The target is a VapC family toxin from a type II toxin-antitoxin system of an Acidobacteriota bacterium.

Target sequence: MSVMKTEIAFWDTSALIPLCCTKAGLTSRSTTLFRLFNKPVIWWGTSAEVYSALARLHQESQISVRELNTSIKRWEQFQIIVREVNPTEMLKRLAKGIPVQYQLRSLDAFQLAAALAWCQERPRRRPFVCFDSKLAEAADQAGFTVHTL

Starting binder sequence: MSPEERQRISERVHELLGEFIEEVDENSSAEEIVATYERIMEKARDNLYMLGSLHINMAIVAHDIAPEEDLEDLLGELEEILERLEEEYRANN

Modelled complex:
């Protein structure tokens, strides 16, 4: 499939946090990308990563308990219609090879594996939205069109 | 929620979000953004999941286009409209 203008993109956790928690920073970049790619596809495990990141921001005193609760509500509203890539044996096999090939930790390996599963391992011209530099580099090497900071 | 209902909500929310994106931009006043948001939210008032999902999607777009000096007040107004519609939904259901 040649490059198409589409609202669909794979979104890594790092780019989703700014959409639900403005105190995390980078919200302007994330909202700009959302206007382009407002039909996010996410990894099945991303919701747990979002909750973990928000909890950590609160534990580190970067957000109040009120801001934590608001961010969780925004994430829950966001997640209602988001497409999730489910874990499969094929995705697991992809994820097992990725840490060595791309020097990624397991959480990021699952993100990349989910994106590869989504595009049926044909990442050419498929948008990948990500603010983590190591994962962004890996997605670029894998063949995605990466949108980052 | 059934898979069929989720799919219908998703399709409708994206359709309505498309209307919002078409009607507002960086040249829109805060008042125009809020008015357009409210008019579109009214089309979703009979489904609590649709209200929440549509709200956050439009709020993210509004955050991107609204003038920085208006942003806090604008987003607060959107939240107030959502809360009113949710309250009205619960009162009738």
């Amino acid at each position: 499939m040649s490059v198409m203008k589409t609202e669909i993109a794979f979104w890594d956790t790092s780019a989703l946090i700014p959409l639900c928690c403005t105190k995390a920073g980078l919200t302007s970049r994330s909202t700009t990308l959302f206007r382009l790619f407002n039909k996010p596809v996410i990894w099945w495990g991303t919701s747990a990563e979002v909750y973990s990141a928000l909890a950590r921001l609160h534990q580190e005193s970067q957000i109040s308990v009120r801001e934590l609760n608001t961010s969780i509500k925004r994430w829950e509203q966001f997640q209602i219609i988001v497409r999730e890539v489910n874990p499969t044996e094929m995705l697991k096999r992809l994820a097992k090879g990725i840490p060595v090939q791309y020097q990624l930790r397991s959480l990021d390996a699952f993100q990349l594996a989910a994106a590869l599963a989504w595009c049926q391992e044909r990442p050419r011209r498929r948008p990948f939205v990500c603010f983590d530099s190591k994962l962004a580099e890996a997605a670029d090497q894998a063949g995605f069109t990466v949108h980052t900071l | 929620m059934s898979p069929e209902e989720r799919q219908r909500i998703s399709e409708r929310v994206h359709e309505l979000l498309g209307e919002f994106i078409e009607e507002v931009d960086e040249n829109s006043s805060a008042e125009e953004i809020v008015a357009t948001y409210e008019r579109i939210m009214e089309k979703a008032r009979d489904n609590l999941y649709m209200l929440g999902s549509l709200h956050i999607n439009m709020a993210i777009v509004a955050h991107d286009i609204a003038p920085e000096e208006d942003l806090e007040d604008l987003l607060g107004e959107l939240e107030e409209i959502l809360e009113r519609l949710e309250e009205e939904y619960r009162a009738n259901n």

All structures and binding effects here are computational predictions that experiments would have to confirm.

## Mutant 1

Y49→H, in the binder's third helix, scores level with the starting design, which remains the best design so far. The tyrosine rests against target I80, whereas the smaller histidine only grazes it. Close packing at this position appears dispensable.

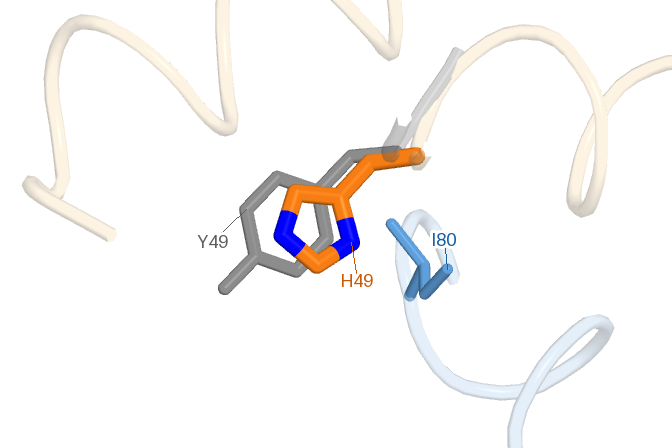
Y49→H beside target I80, with the old side chain gray, the new one orange and the target blue. The close-ups each come from a single predicted structure, whose polar contacts are dashed; a bond that most other predictions lack is treated as absent in the text.

## Mutant 2

E26→L leaves the ranking essentially unchanged and is not kept. The glutamate, in a binder loop, forms a salt bridge with target R35 that leucine cannot make. Exposed charge pairs often contribute little because water competes for both partners, though new contacts along the first helix may also compensate.

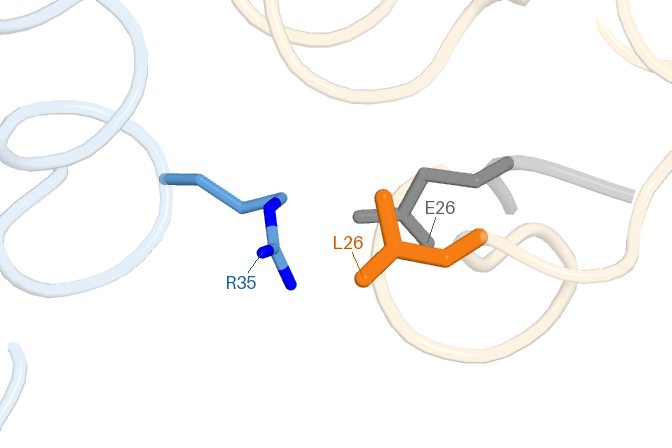
E26→L beside target R35.

## Mutant 3

M1→V + S53→R scores far below the starting design, and the complex can no longer be modelled reliably. Originally, binder M1 brushes target I80, while S53 in the third helix sits against it. A long, charged arginine may not fit there, but this pair alone cannot assign blame.

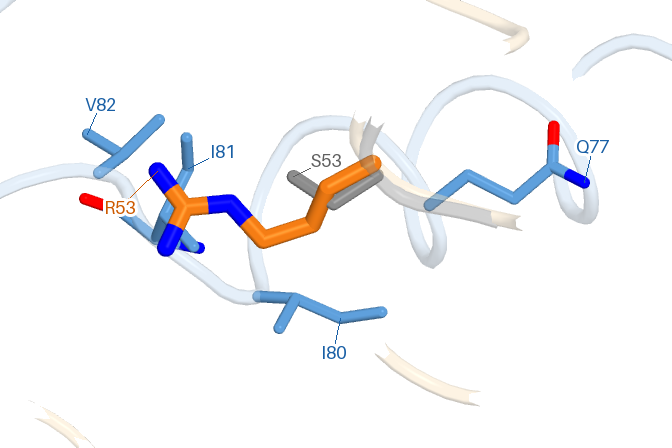
S53→R overlaid on the earlier pose, near target Q77, I80, I81 and V82.

## Mutant 4

Y49→F + S53→Y is expected to hurt badly, leaving no trustworthy binding arrangement. Both original residues contact target I80. Phenylalanine removes only a hydroxyl at a position that tolerates histidine, so the likelier culprit is the large ring replacing a small serine.

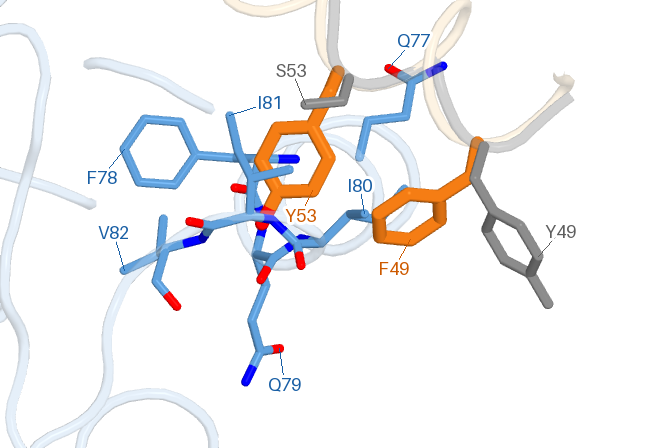
Y49→F + S53→Y overlaid on the earlier pose, near target Q77 through V82.

## Mutant 5

M1→V alone makes no appreciable difference to the score and is not carried forward. It removes only the binder terminus's faint contact with target I80. This points to S53→R as the problem in mutant 3, and supports the idea that position 53 has little spare room.

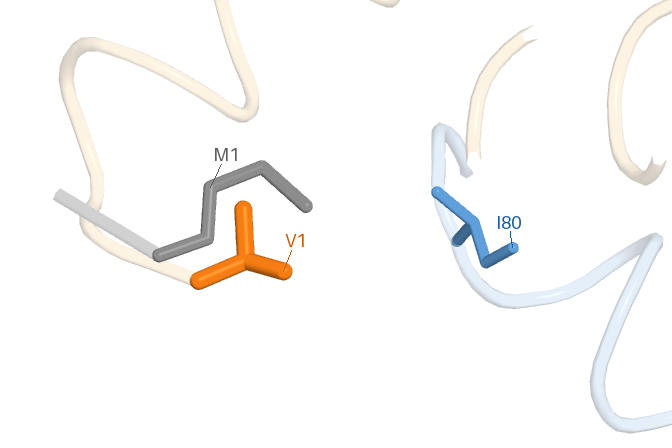
M1→V beside target I80.

## Mutant 6

With I9→K, the design ranks much lower. The isoleucine, in the first helix, only skims target I81, and lysine makes no lasting contact with the target. Neighboring contacts shift, but they do not explain so large a drop. Perhaps a charge is poorly tolerated beside this hydrophobic patch, or disturbs the binder's own packing.

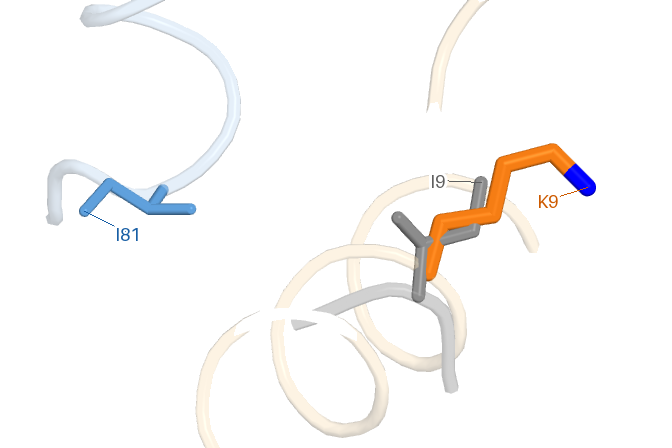
I9→K beside target I81.

## Mutant 7

V13→W is predicted to destabilize the complex severely. The valine, one turn further along the first helix, nestles against target I81, but with tryptophan the binder's placement becomes uncertain. Both side chains are hydrophobic, so excess bulk is the probable cause.

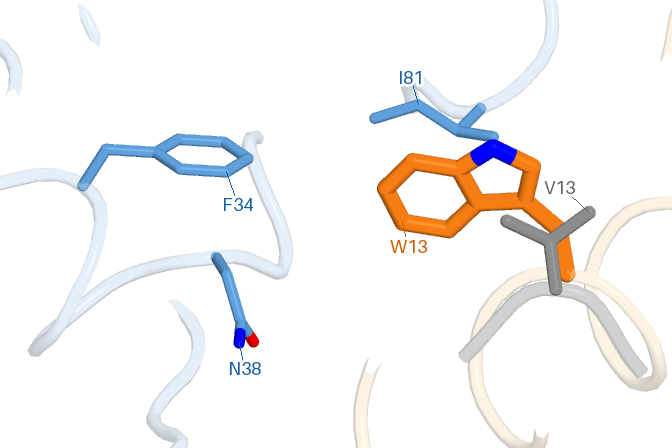
V13→W near target F34, N38 and I81.

## Mutant 8

D64→Y scores far below the starting design and yields no dependable model of the complex. The aspartate, late in the third helix, hydrogen bonds to target T31 and T32 and forms a salt bridge with target R35. Tyrosine gives up the charge and brings a large ring, which probably crowds this stretch of target helix.

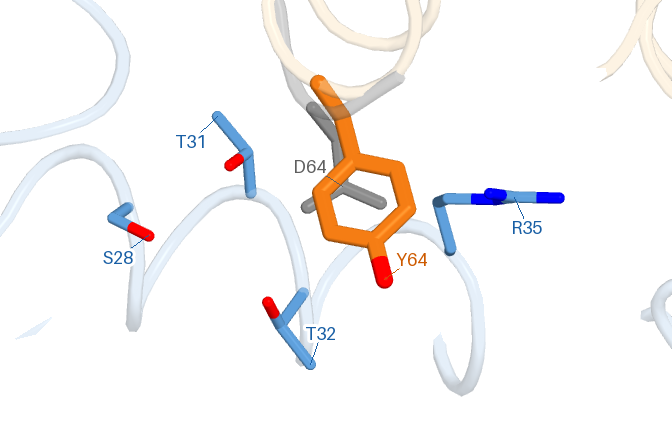
D64→Y near target S28, T31, T32 and R35.

## Mutant 9

D64→E also ranks much lower. Glutamate keeps the salt bridge to target R35 and a hydrogen bond to T32, but loses the bonds to T31 and the T32 backbone. Binder V61 also parts from target R35. Preserving the charge is not enough, and even one extra methylene group seems too much.

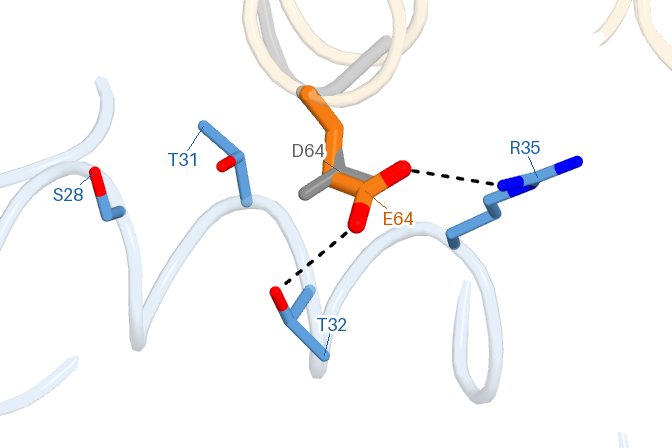
D64→E near target S28, T31, T32 and R35.

## Mutant 10

L17→F is expected to hurt considerably. Both side chains reach from the first helix to target N38. In the mutant, however, binder V61 loses contact with target F34 and R35, and binder D64 loses its bond to the target T32 backbone. The ring may prop the third helix away from the target.

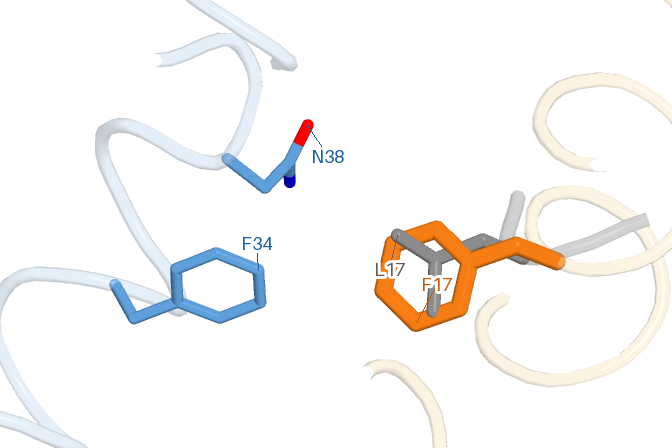
L17→F beside target F34 and N38.

## Mutant 11

For D64→M + E79→K the score falls steeply, and no reliable complex emerges. Methionine is longer than aspartate and cannot reproduce its polar contacts with target T31, T32 and R35. In the fourth helix, lysine replaces a salt-bridge partner of target K73 with a like charge. Either replacement could be responsible.

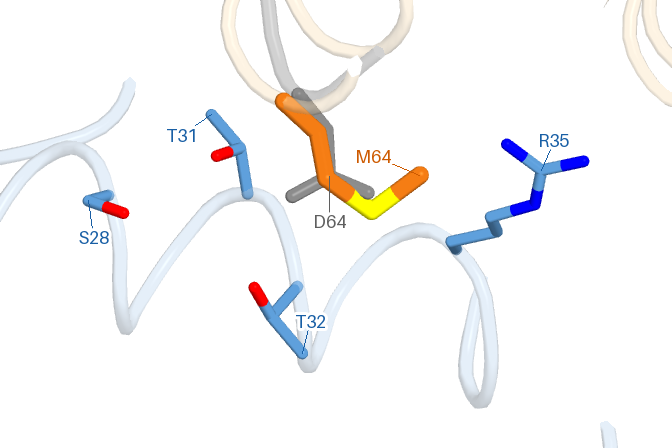
D64→M near target S28, T31, T32 and R35.

## Mutant 12

L17→A + E26→A ranks far lower than the starting design. The alanines give up the contacts with target N38 and R35, respectively, and binder V61 again separates from target F34 and R35. Since mutant 2 tolerates losing the salt bridge, suspicion falls on position 17, where leucine may be the size that fits.

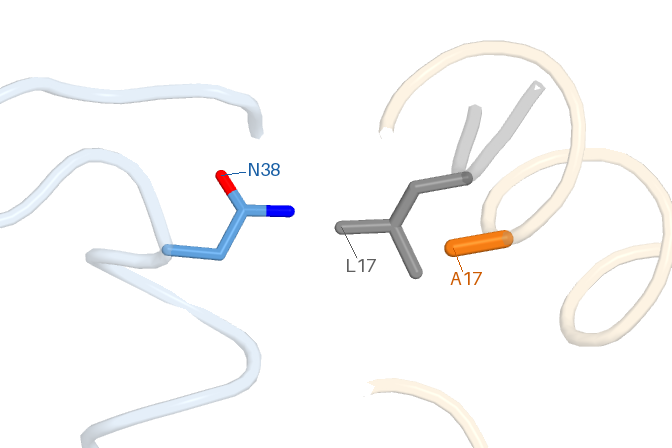
L17→A beside target N38.

## Mutant 13

S53→D + I60→Y is predicted to destabilize the complex greatly, leaving its geometry unresolved. Binder I60 normally fills a largely hydrophobic pocket formed by target L19, T31, F34 and F78, which tyrosine may overfill. Aspartate, meanwhile, would put a charge against target I80. The two effects cannot be separated.

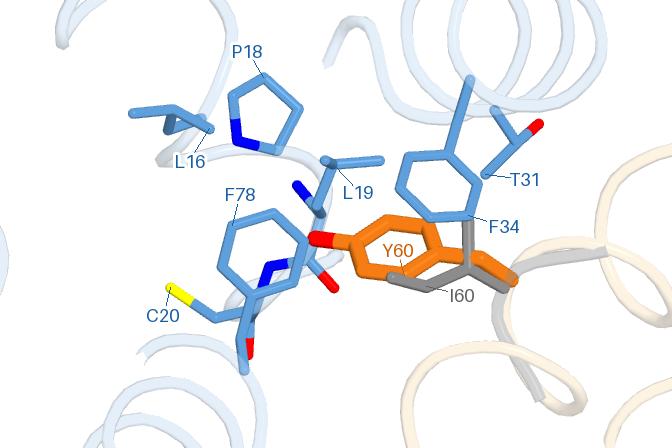
I60→Y overlaid on the earlier pose, near target L19, T31, F34 and F78.

## Mutant 14

D64→A scores above the starting design and becomes the best design so far. Alanine sacrifices the hydrogen bonds and salt bridge but still touches target T31 and R35. The first helix adjusts too: binder H14 bonds to the target I81 backbone, L17 shifts from target N38 to F34, and I21 meets target N38.

Every larger side chain tried at position 64 appears in a much weaker-scoring design, so a small one probably lets the helices settle more closely. Alanine also favors helix formation and avoids the cost of stripping water from a charge.

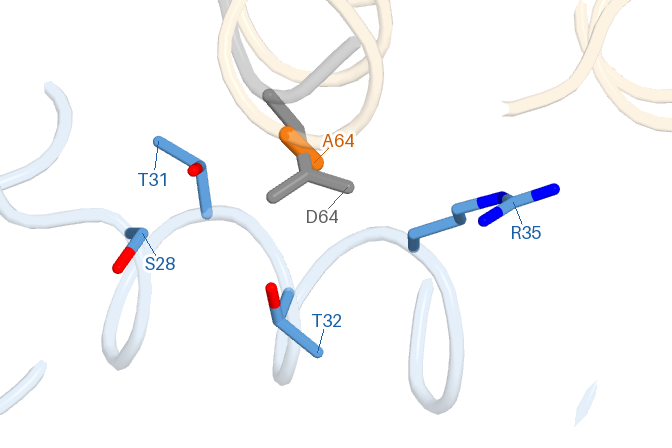
D64→A near target S28, T31, T32 and R35.

## Mutant 15

Added to D64→A, I9→V + N57→V is expected to help, and this combination is now the best design so far. Binder V9 lies against target I80, which isoleucine only grazes in the preceding design. In the third helix, V57 keeps asparagine's contacts with target F34 and I81, but offers them a nonpolar surface that plausibly suits them better. Binder L17 also regains target N38. Neither replacement is tested alone, so the credit belongs to the pair.

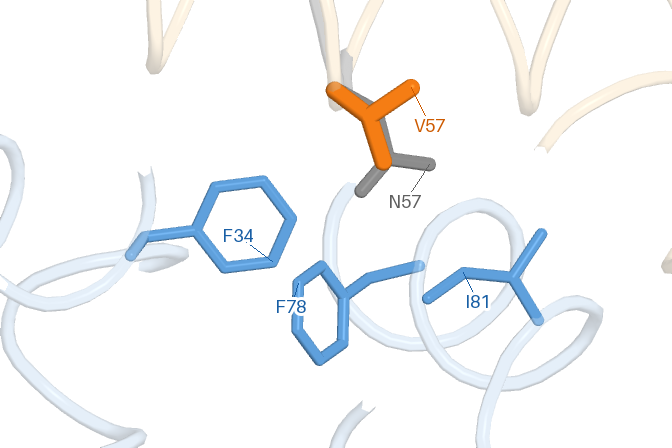
N57→V near target F34, F78 and I81.

## Mutant 16

R6→K + E26→A ranks alongside mutant 15 and is not adopted. In the first helix, arginine's hydrogen bond to the target Q79 backbone gives way to lysine's bonds to the backbone of I80 and V82. Alanine drops the salt bridge with target R35, which again looks optional.

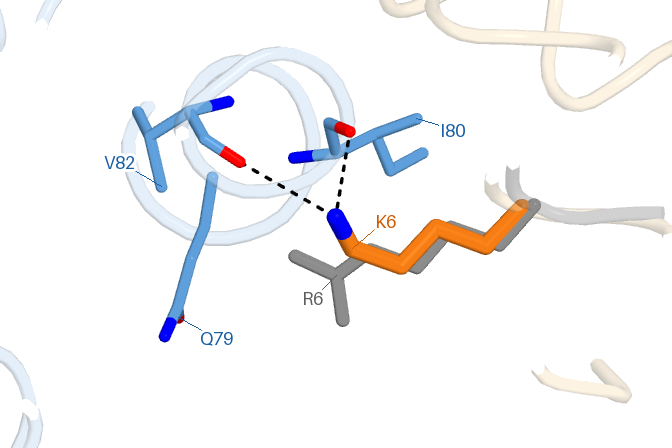
R6→K near target Q79, I80 and V82.

## Mutant 17

L17→Y + L75→M scores far below mutant 15. Tyrosine retains leucine's contacts with target F34 and N38, while methionine in the fourth helix loses a marginal one with target L26. Binder H14 and S53 lose their bonds to the target backbone at I81 and Q77, though H14 finds another at N38. A disruptive ring at position 17 would echo mutant 10, but methionine may contribute.

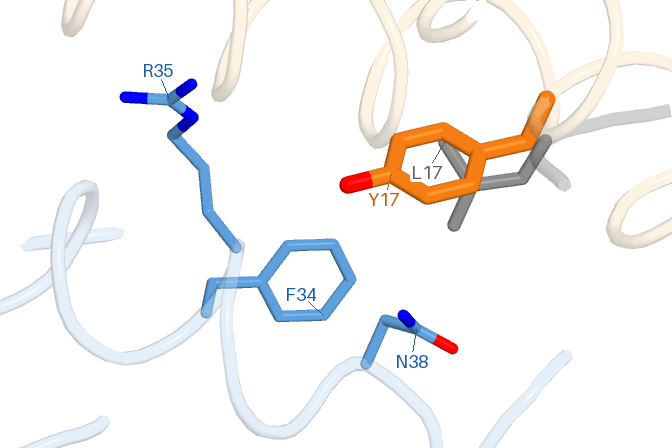
L17→Y near target F34, R35 and N38.

## What the target wants

The best design overall is mutant 15, which carries I9→V + N57→V + D64→A and ranks far above the start, with a confidently modelled interface.

Final binder sequence: MSPEERQRVSERVHELLGEFIEEVDENSSAEEIVATYERIMEKARDNLYMLGSLHIVMAIVAHAIAPEEDLEDLLGELEEILERLEEEYRANN

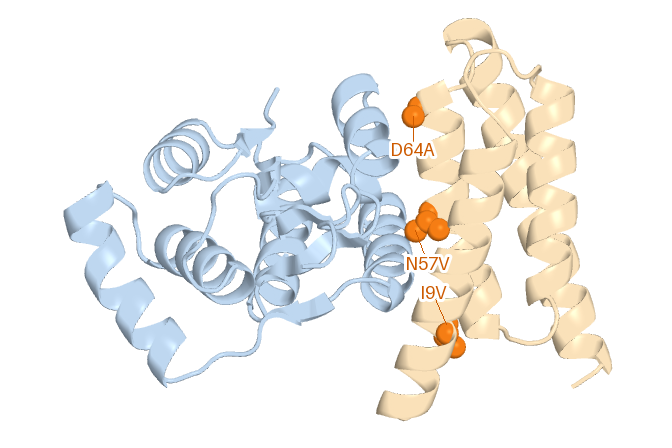
The final complex, with the target pale blue, the binder pale orange and the changed side chains as orange spheres.

The predictions favor a close, mostly hydrophobic fit from the binder's first and third helices. Binder I60 occupies the pocket of target L19, T31, F34 and F78, supported by I56, V57 and V61. Binder V9 and V13 cover target I80 and I81, while L17 spans target F34 and N38. Modest aliphatic side chains suit these sites. Small residues are favored at binder position 53, beside target I80, and at 64, where alanine outranks aspartate despite the nearby target R35.

Binder positions 1, 26 and 49 tolerate the single replacements tried, and position 6 appears to accept lysine. The predictions argue against a positive charge at 9, an aromatic ring at 13 or 17, and anything longer than aspartate at 64. Less directly, they discourage alanine at 17, bulk or charge at 53, and tyrosine at 60. On this surface, fit appears to matter more than salt bridges.